# Reading a nanobody interface with a ferredoxin-type protein

The target was a 2Fe-2S ferredoxin-type domain-containing protein.

Target sequence: MAKLIIDNVEHEIKDGEQTAAVCEKSGIPFSCNSGVCGTCQIEILEGAENLNELNQEELDLGMDKNHRLSCQCRIKSGIVKVTY

Starting nanobody, numbered sequentially along the chain: QVQLVESGGGLVQAGGSLKVSCAASGRSVSHFLRAWFRQAPGKEREFVSGIDYNGNTLYADSVKGRFTISRDNTKNTVSLQMDSLKPEDTAVYYCAAIPGLRLELIREERVAYWGQGTQVTVSS

In silico complex, binder last:
Amino acid sequence: MAKLIIDNVEHEIKDGEQTAAVCEKSGIPFSCNSGVCGTCQIEILEGAENLNELNQEELDLGMDKNHRLSCQCRIKSGIVKVTY
Amino acid sequence: QVQLVESGGGLVQAGGSLKVSCAASGRSVSHFLRAWFRQAPGKEREFVSGIDYNGNTLYADSVKGRFTISRDNTKNTVSLQMDSLKPEDTAVYYCAAIPGLRLELIREERVAYWGQGTQVTVSS
């Protein structure tokens, strides 16, 4: 089981699971779900290495390991801490 | 919800200076691109200046050298210092927050959050 910490609130999540549903329920705004608009942008405070690799949509917005689109992220394992 | 609120607009004589500010509330947009646009009566809204989260800046040619954009991420504010003002700078100035990290992504159609606008009037 992985952990996603959003503004210091812990959430359990399955290894390999998408972050989108937990992030949206926590108040992160989603406008599209394709990664084009970028409104779900978050900052990774800890555990960036535990996320999937950046995809082309994120690279097109200039994202890096510490700035991801929560609608495009999966937690491979371990702990990821984010803020929005 | 993010709310962007501009302040600092007003009336100033040509050659004068004015500083407008934009505060954000609701969520942090400190990692968003931040920008100022303006709209003069009867004209389309146009880009004025932008700044990325690292402090790199971009300016429209018409304001370069006269306007300075800055940001304070601890206060989640962006400011535009406007010097050597001309009557053609008269407009409603809008602050904007744009997702993404590269300055070339600052385009009106990509703005996620707009402020309400603050009037700047430069008299001759």

All structures and changes in binding were predicted by computation, and none was checked by experiment.

## CDR3 and the target's helix

The first candidate carried R102K and left predicted affinity essentially unchanged. In the binder's CDR3, R102 had hydrogen-bonded to the backbone of the target's helical residues L59 and D60 and rested against target G62. Lysine kept the positive charge and the G62 contact but lost the hydrogen bonds, suggesting that they added little. The starting design remained the incumbent, the best so far and the basis for the next candidate.

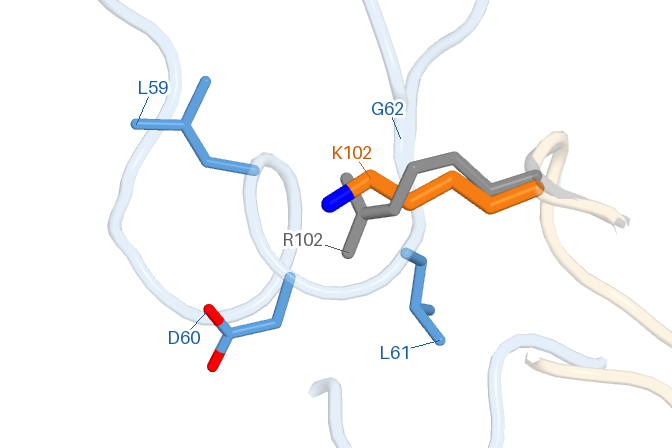
R102K beside target L59, D60, L61 and G62, with the old side chain gray, the new one orange and target residues blue. Throughout, dashed lines are the polar contacts of just the one model drawn; the text follows the consensus of the predictions, so the two can differ.

Y113S, also in CDR3, made no appreciable difference to predicted binding and was set aside. The tyrosine had only grazed target P29, and serine found no lasting partner. Binder P99 also lost its contact with target C37, apparently at little cost.

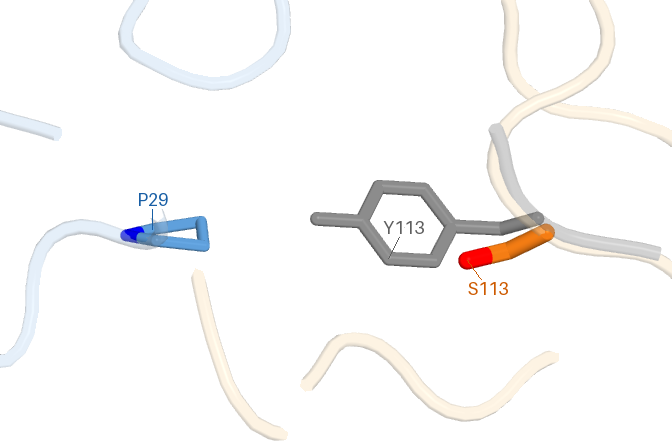
Y113S shown with target P29.

With S30A/R102K/Y113S, predicted affinity again held level, and the incumbent stayed. Binder position 30, in CDR1, had no stable contact as either residue, and S113 gave up the faint touch on target P29. Binder K102 lay against target L61 and G62 without arginine's hydrogen bonds.

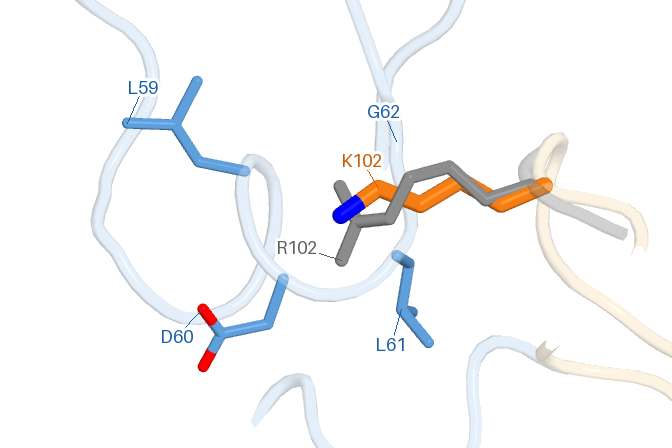
R102K with target L59, D60, L61 and G62.

## Contacts across the three loops

S28T/Y53F/L105Y was predicted to weaken binding sharply and was rejected. In the incumbent, binder S28 brushed target Y84, Y53 in CDR2 leaned on target H67, and L105 in CDR3 met target L61. The candidate could not be placed reliably on the target, so its contacts were unknown. A bulky tyrosine may have spoiled the nonpolar fit between the leucines, but the other mutations could also have contributed.

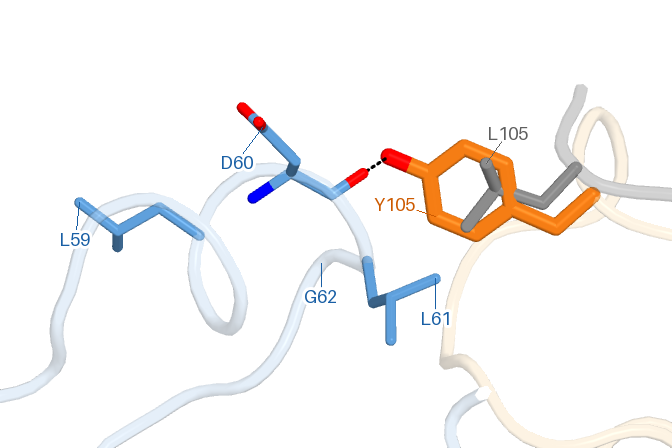
L105Y near target L59, D60, L61 and G62.

Predicted affinity also fell steeply for R27Y/L105S/R110E, which was dropped. Binder R27 had rested on target P29 and Y84, L105 on target L61, and R110 lightly on target V36, C37 and L61. No trustworthy complex emerged. The mutations removed two positive charges, added a negative one and replaced a hydrophobic side chain with a small polar one, any of which might have mattered.

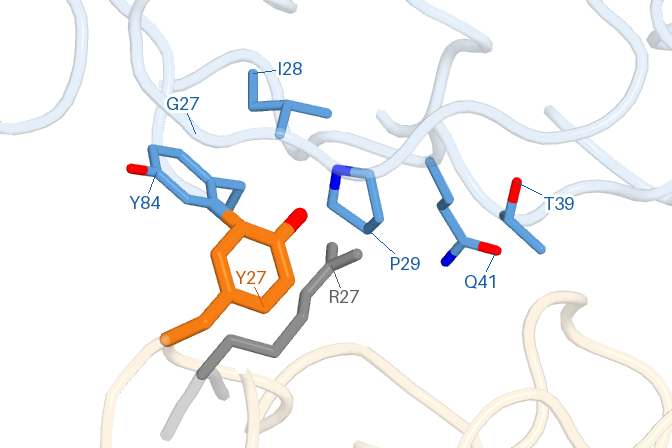
R27Y among target residues including P29, T39, Q41 and Y84.

S30A alone was predicted to leave binding much as it was, and it was not adopted. Neither serine nor alanine engaged the target steadily, so removing the hydroxyl broke no evident interaction across the interface.

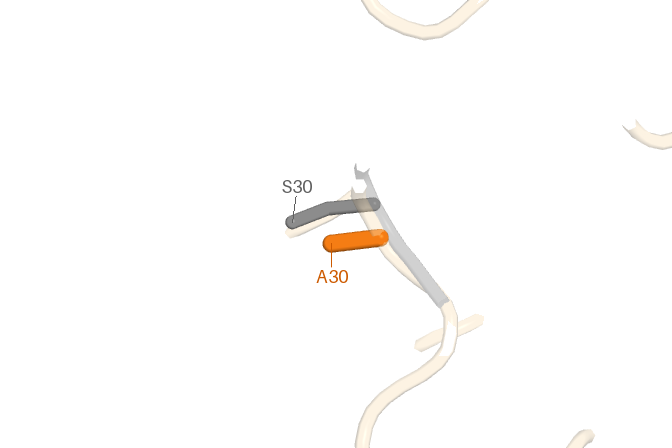
S30A, with no target residue close enough to be drawn.

The single mutation R110I caused a large decrease in predicted affinity and was discarded. This CDR3 arginine had only skimmed target V36, C37 and L61, yet the isoleucine variant had no dependable binding geometry. Such light contacts did not explain the loss. Arginine's charge or reach may have served the interface or the loop's shape in a way that a short, branched hydrocarbon could not.

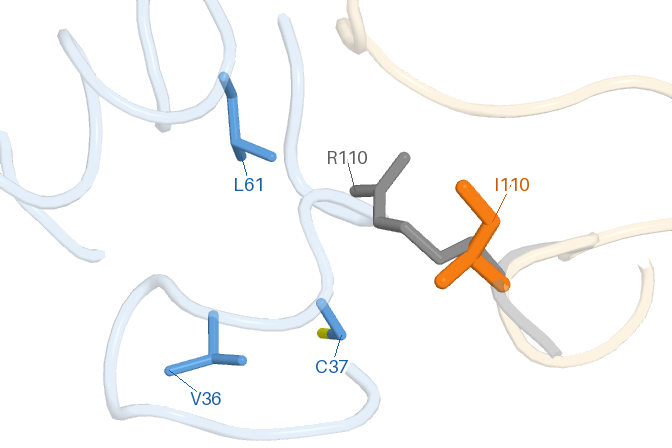
R110I laid onto the earlier design's pose, near target V36, C37 and L61.

F32R/R102K/R110Y was expected to weaken binding greatly, and the incumbent stood. Binder F32 in CDR1 had lain against target Q41, R102 had bonded to the target helix, and R110 had sat near target C37; the new arrangement was uncertain. Because R102K had been tolerated alone, suspicion fell on the charge introduced at position 32, the charge removed at 110, or both.

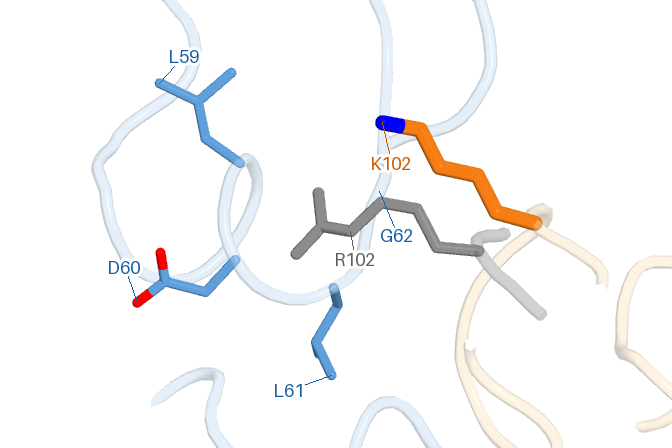
R102K alongside target L59, D60, L61 and G62.

Predicted binding was indifferent to L58E, which was not retained. This CDR2 position made no persistent target contact before or after. Even a switch from hydrophobic to acidic was tolerated, probably because it lay outside the interface.

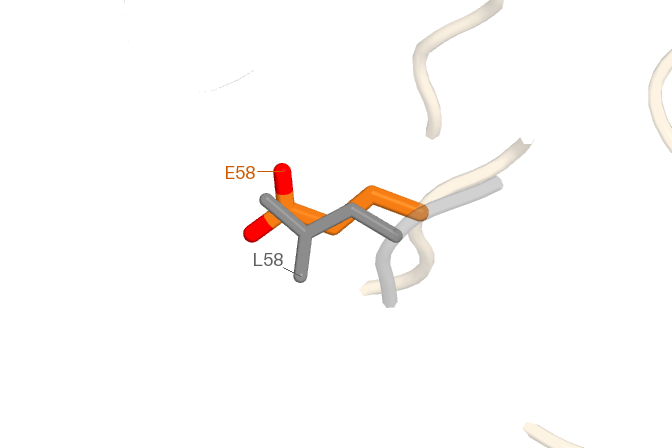
L58E, with no target residue near enough to appear.

For F32T/R102N/A112P, computed affinity decreased markedly, and the candidate was rejected. Binder F32 had contacted target Q41, R102 had reached the backbone of target L59 and D60, and A112 had grazed target T39. With no reliable model of the variant, the cause stayed open. Threonine and asparagine may have been too short to reach the old partners, or proline may have distorted CDR3.

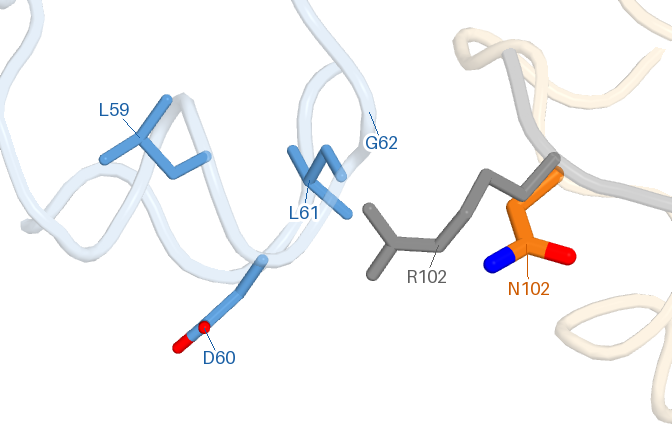
R102N overlaid on the earlier design's pose, with target L59, D60, L61 and G62.

F32L/L101Q/L105Y was likewise predicted to weaken binding severely and went no further. Binder L101 had nestled against target G62, M63 and H67 while its backbone hydrogen-bonded to that of target L61. Glutamine could in principle keep that bond, but its polar amide might have suited the packing less well. The binder's F32 and L105, partners of target Q41 and L61, changed too, and the complex was too uncertain to assign blame.

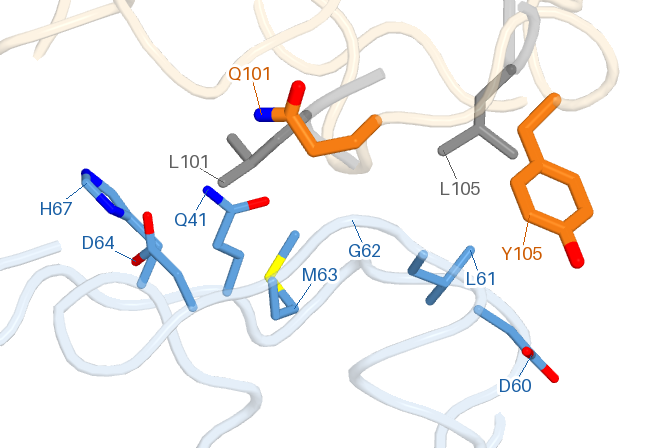
L101Q and L105Y with target residues including L61, G62, M63 and H67.

## Around target P29, T39 and Y84

Y113F produced no meaningful shift in predicted affinity, so the incumbent was kept. Phenylalanine preserved the glancing contact with target P29 and added another with target T39. Together with the serine variant, this suggested that neither the hydroxyl nor the ring at binder position 113 was important.

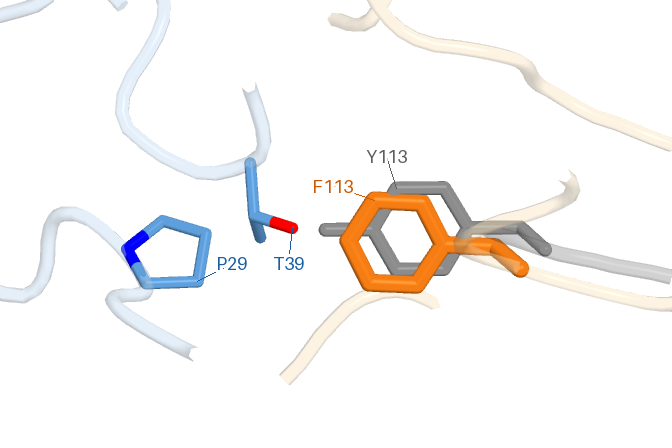
Y113F beside target P29 and T39.

A steep drop in predicted affinity followed S28V/F32Y/L105K, which was discarded. The original binder residues had touched target Y84 (faintly), Q41 and L61, respectively, and their replacements could not be located with confidence. Lysine may have been a poor partner for nonpolar target L61. Every candidate altering binder F32 or L105 had fared badly, although neither position had been changed alone.

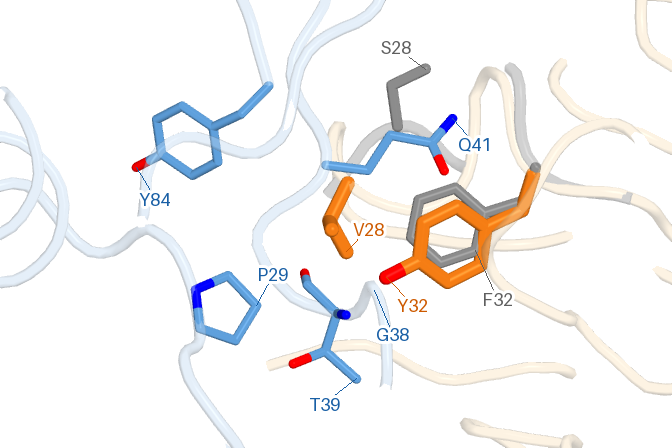
S28V and F32Y laid onto the earlier design's pose, with target P29, G38, T39, Q41 and Y84.

S28L/R102K/Y113S was predicted to strengthen binding substantially and became the incumbent, carrying all three mutations forward. Neither L28 nor S113 held a steady target contact, whereas their predecessors had brushed target Y84 and P29. Binder K102 hydrogen-bonded to the backbone of target D60, though not L59, and lay against target L61 and G62.

Other CDR1 contacts shifted. Binder R27 gained a hydrogen bond to the backbone of target Y84, V29 settled against target P29, and F32 reached target T39. Meanwhile, binder H31 lost its backbone hydrogen bond to target Q41 and both its hydrogen bond and packing with target E43. Since R102K and Y113S had been neutral separately and together with S30A, a plausible inference was that leucine at 28 repositioned CDR1. S28L was never tested alone, however, and may have needed its companions.

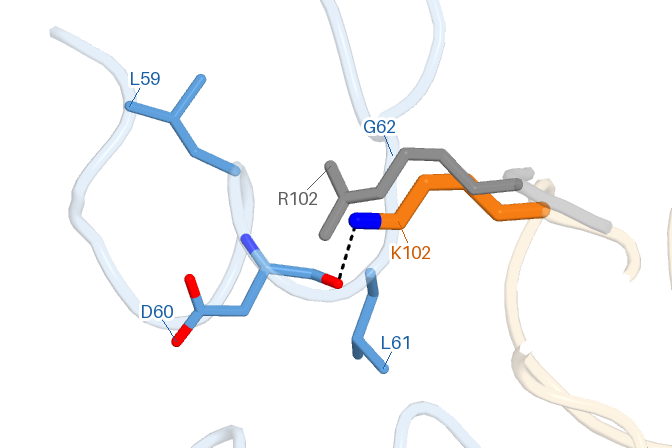
R102K next to target L59, D60, L61 and G62.

## CDR3 and the target's C37 to T39 loop

Introducing P99D into the new incumbent decreased predicted affinity drastically, so proline was kept. Binder P99 had fitted against target C37, G38 and T39, while the aspartate variant gave no convincing complex. Proline offers a compact nonpolar ring and restrains the backbone. Aspartate probably sacrificed both advantages and brought a charge that would be costly to bury.

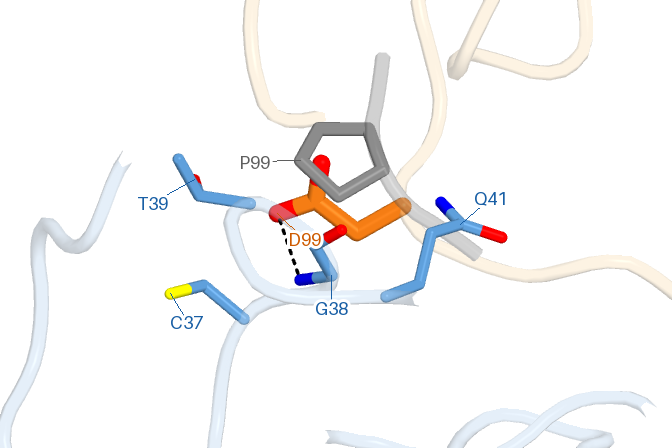
P99D with target C37, G38, T39 and Q41.

P99H/L101K/K102Q was also predicted to weaken binding by a wide margin and was rejected. It altered the binder's contacts with the target's C37 to T39 loop, the patch around M63 and H67, and the helix at D60 and L61. The new contacts could not be established. Histidine's bulk or a charge in place of leucine might have disrupted close packing, but the effects were inseparable.

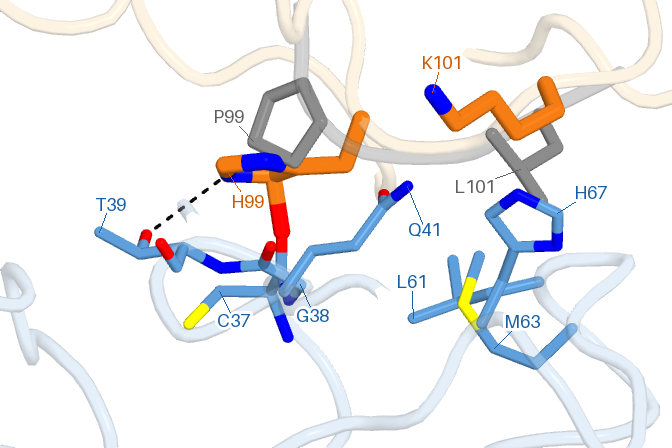
P99H and L101K among target C37, G38, T39, Q41, L61, M63 and H67.

## CDR1 and the target's C terminus

With S30P, predicted affinity decreased greatly, and the incumbent held. Like serine, proline only skimmed target Y84. Binder H31 gained a hydrogen bond to target H67, but binder V29 lost its packing against target P29. Proline's restricted backbone may have pulled the neighbouring valine out of place.

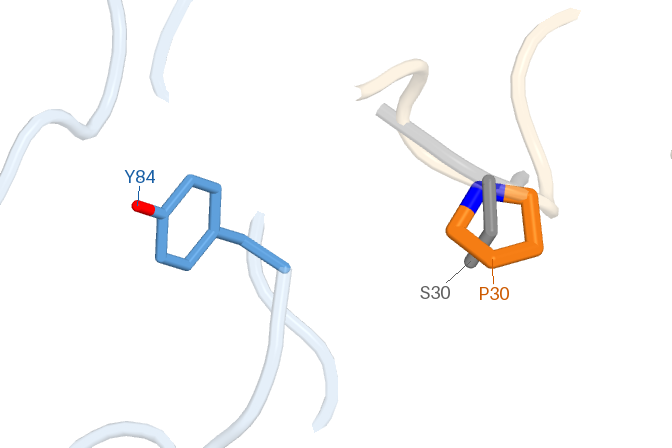
S30P beside target Y84.

R27L/V29Q/G100T was computed to weaken binding heavily and was dropped. Binder R27 had formed a salt bridge with target D7, hydrogen-bonded to target T83 and the Y84 backbone, and rested on Y84. Binder V29 had contacted target P29, Q41 and Y84, while the G100 backbone bonded to target Q41. No reliable structure showed what replaced these interactions. Leucine could not supply arginine's polar bonds, glutamine added polarity at a packing site, and threonine might have crowded the glycine's position, so each was a possible cause.

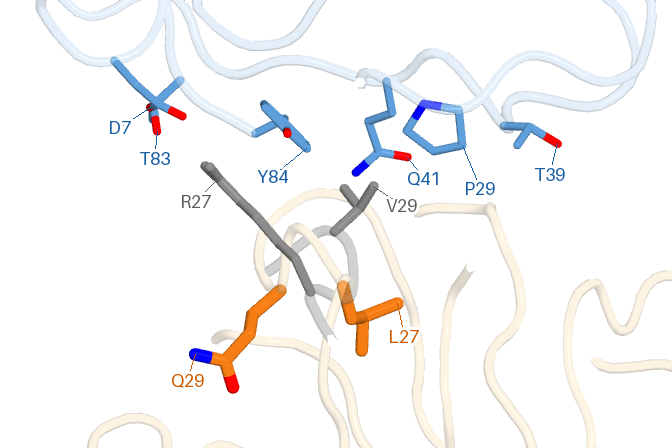
R27L and V29Q laid onto the earlier design's pose, with target D7, P29, T39, Q41, T83 and Y84.

S30A, now made in the incumbent carrying L28, was predicted to strengthen binding and was kept. Alanine grazed target Y84 just as serine had, so the contacts did not explain the gain. It may have suited the shifted CDR1 without imposing proline's constraints. The same mutation had been neutral in the starting design, showing that its predicted effect depended on the surrounding sequence.

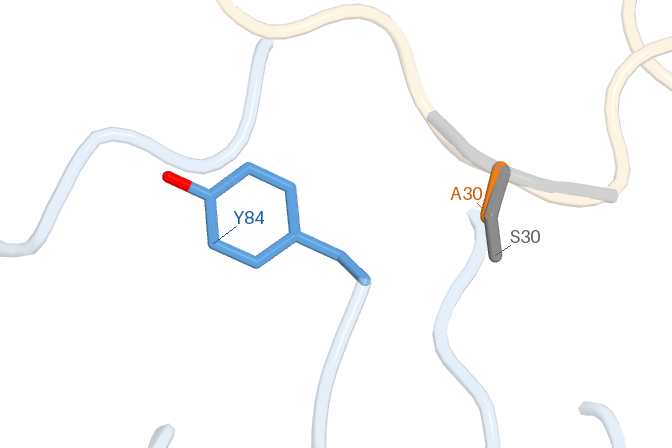
S30A beside target Y84.

## The interface as a whole

The best design overall carried S28L/S30A/R102K/Y113S. Its predicted affinity was far higher than that of the starting nanobody, and its interface was modelled with moderate confidence.

Final sequence: QVQLVESGGGLVQAGGSLKVSCAASGRLVAHFLRAWFRQAPGKEREFVSGIDYNGNTLYADSVKGRFTISRDNTKNTVSLQMDSLKPEDTAVYYCAAIPGLKLELIREERVASWGQGTQVTVSS

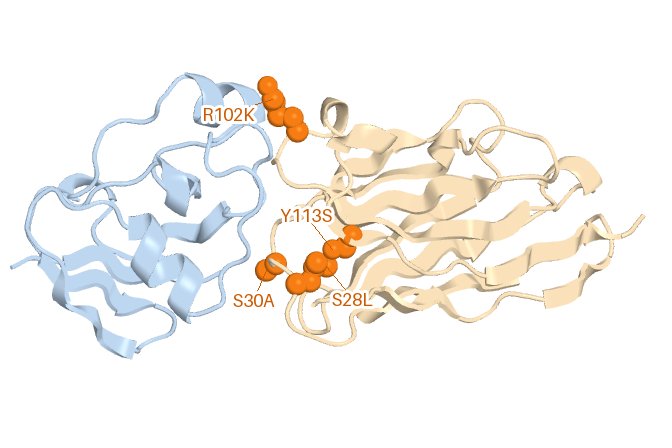
The whole final complex, with the target pale blue, the binder pale orange and side chains that differ from the start as orange spheres.

In CDR1, the predictions favored arginine at 27 to bond with target D7, T83 and Y84, a compact hydrophobic valine at 29 against target P29, Q41 and Y84, and phenylalanine at 32 over target T39 and Q41, with H31 resting on target H67. These preferences came from modelled contacts and combined mutations rather than isolated tests. Leucine at 28 and, in that setting, alanine at 30 appeared to help indirectly.

In CDR3, the favored binder kept proline at 99 against the target's C37 to T39 loop, glycine at 100 with its backbone bonded to target Q41, and leucines at 101 and 105 around target L61 to M63. Position 102 accepted either long, positively charged side chain beside the target helix. Arginine was favored at 110, where it hydrogen-bonded to the backbone of target C37 in the final model. Binder positions 58 and 113 tolerated the replacements tried.

The predictions argued most directly against proline at binder position 30, aspartate at 99 and isoleucine at 110. Less directly, they discouraged replacing R27 or F32, putting polar or charged side chains at 29, 101 or 105, and adding bulk at 100 or 105.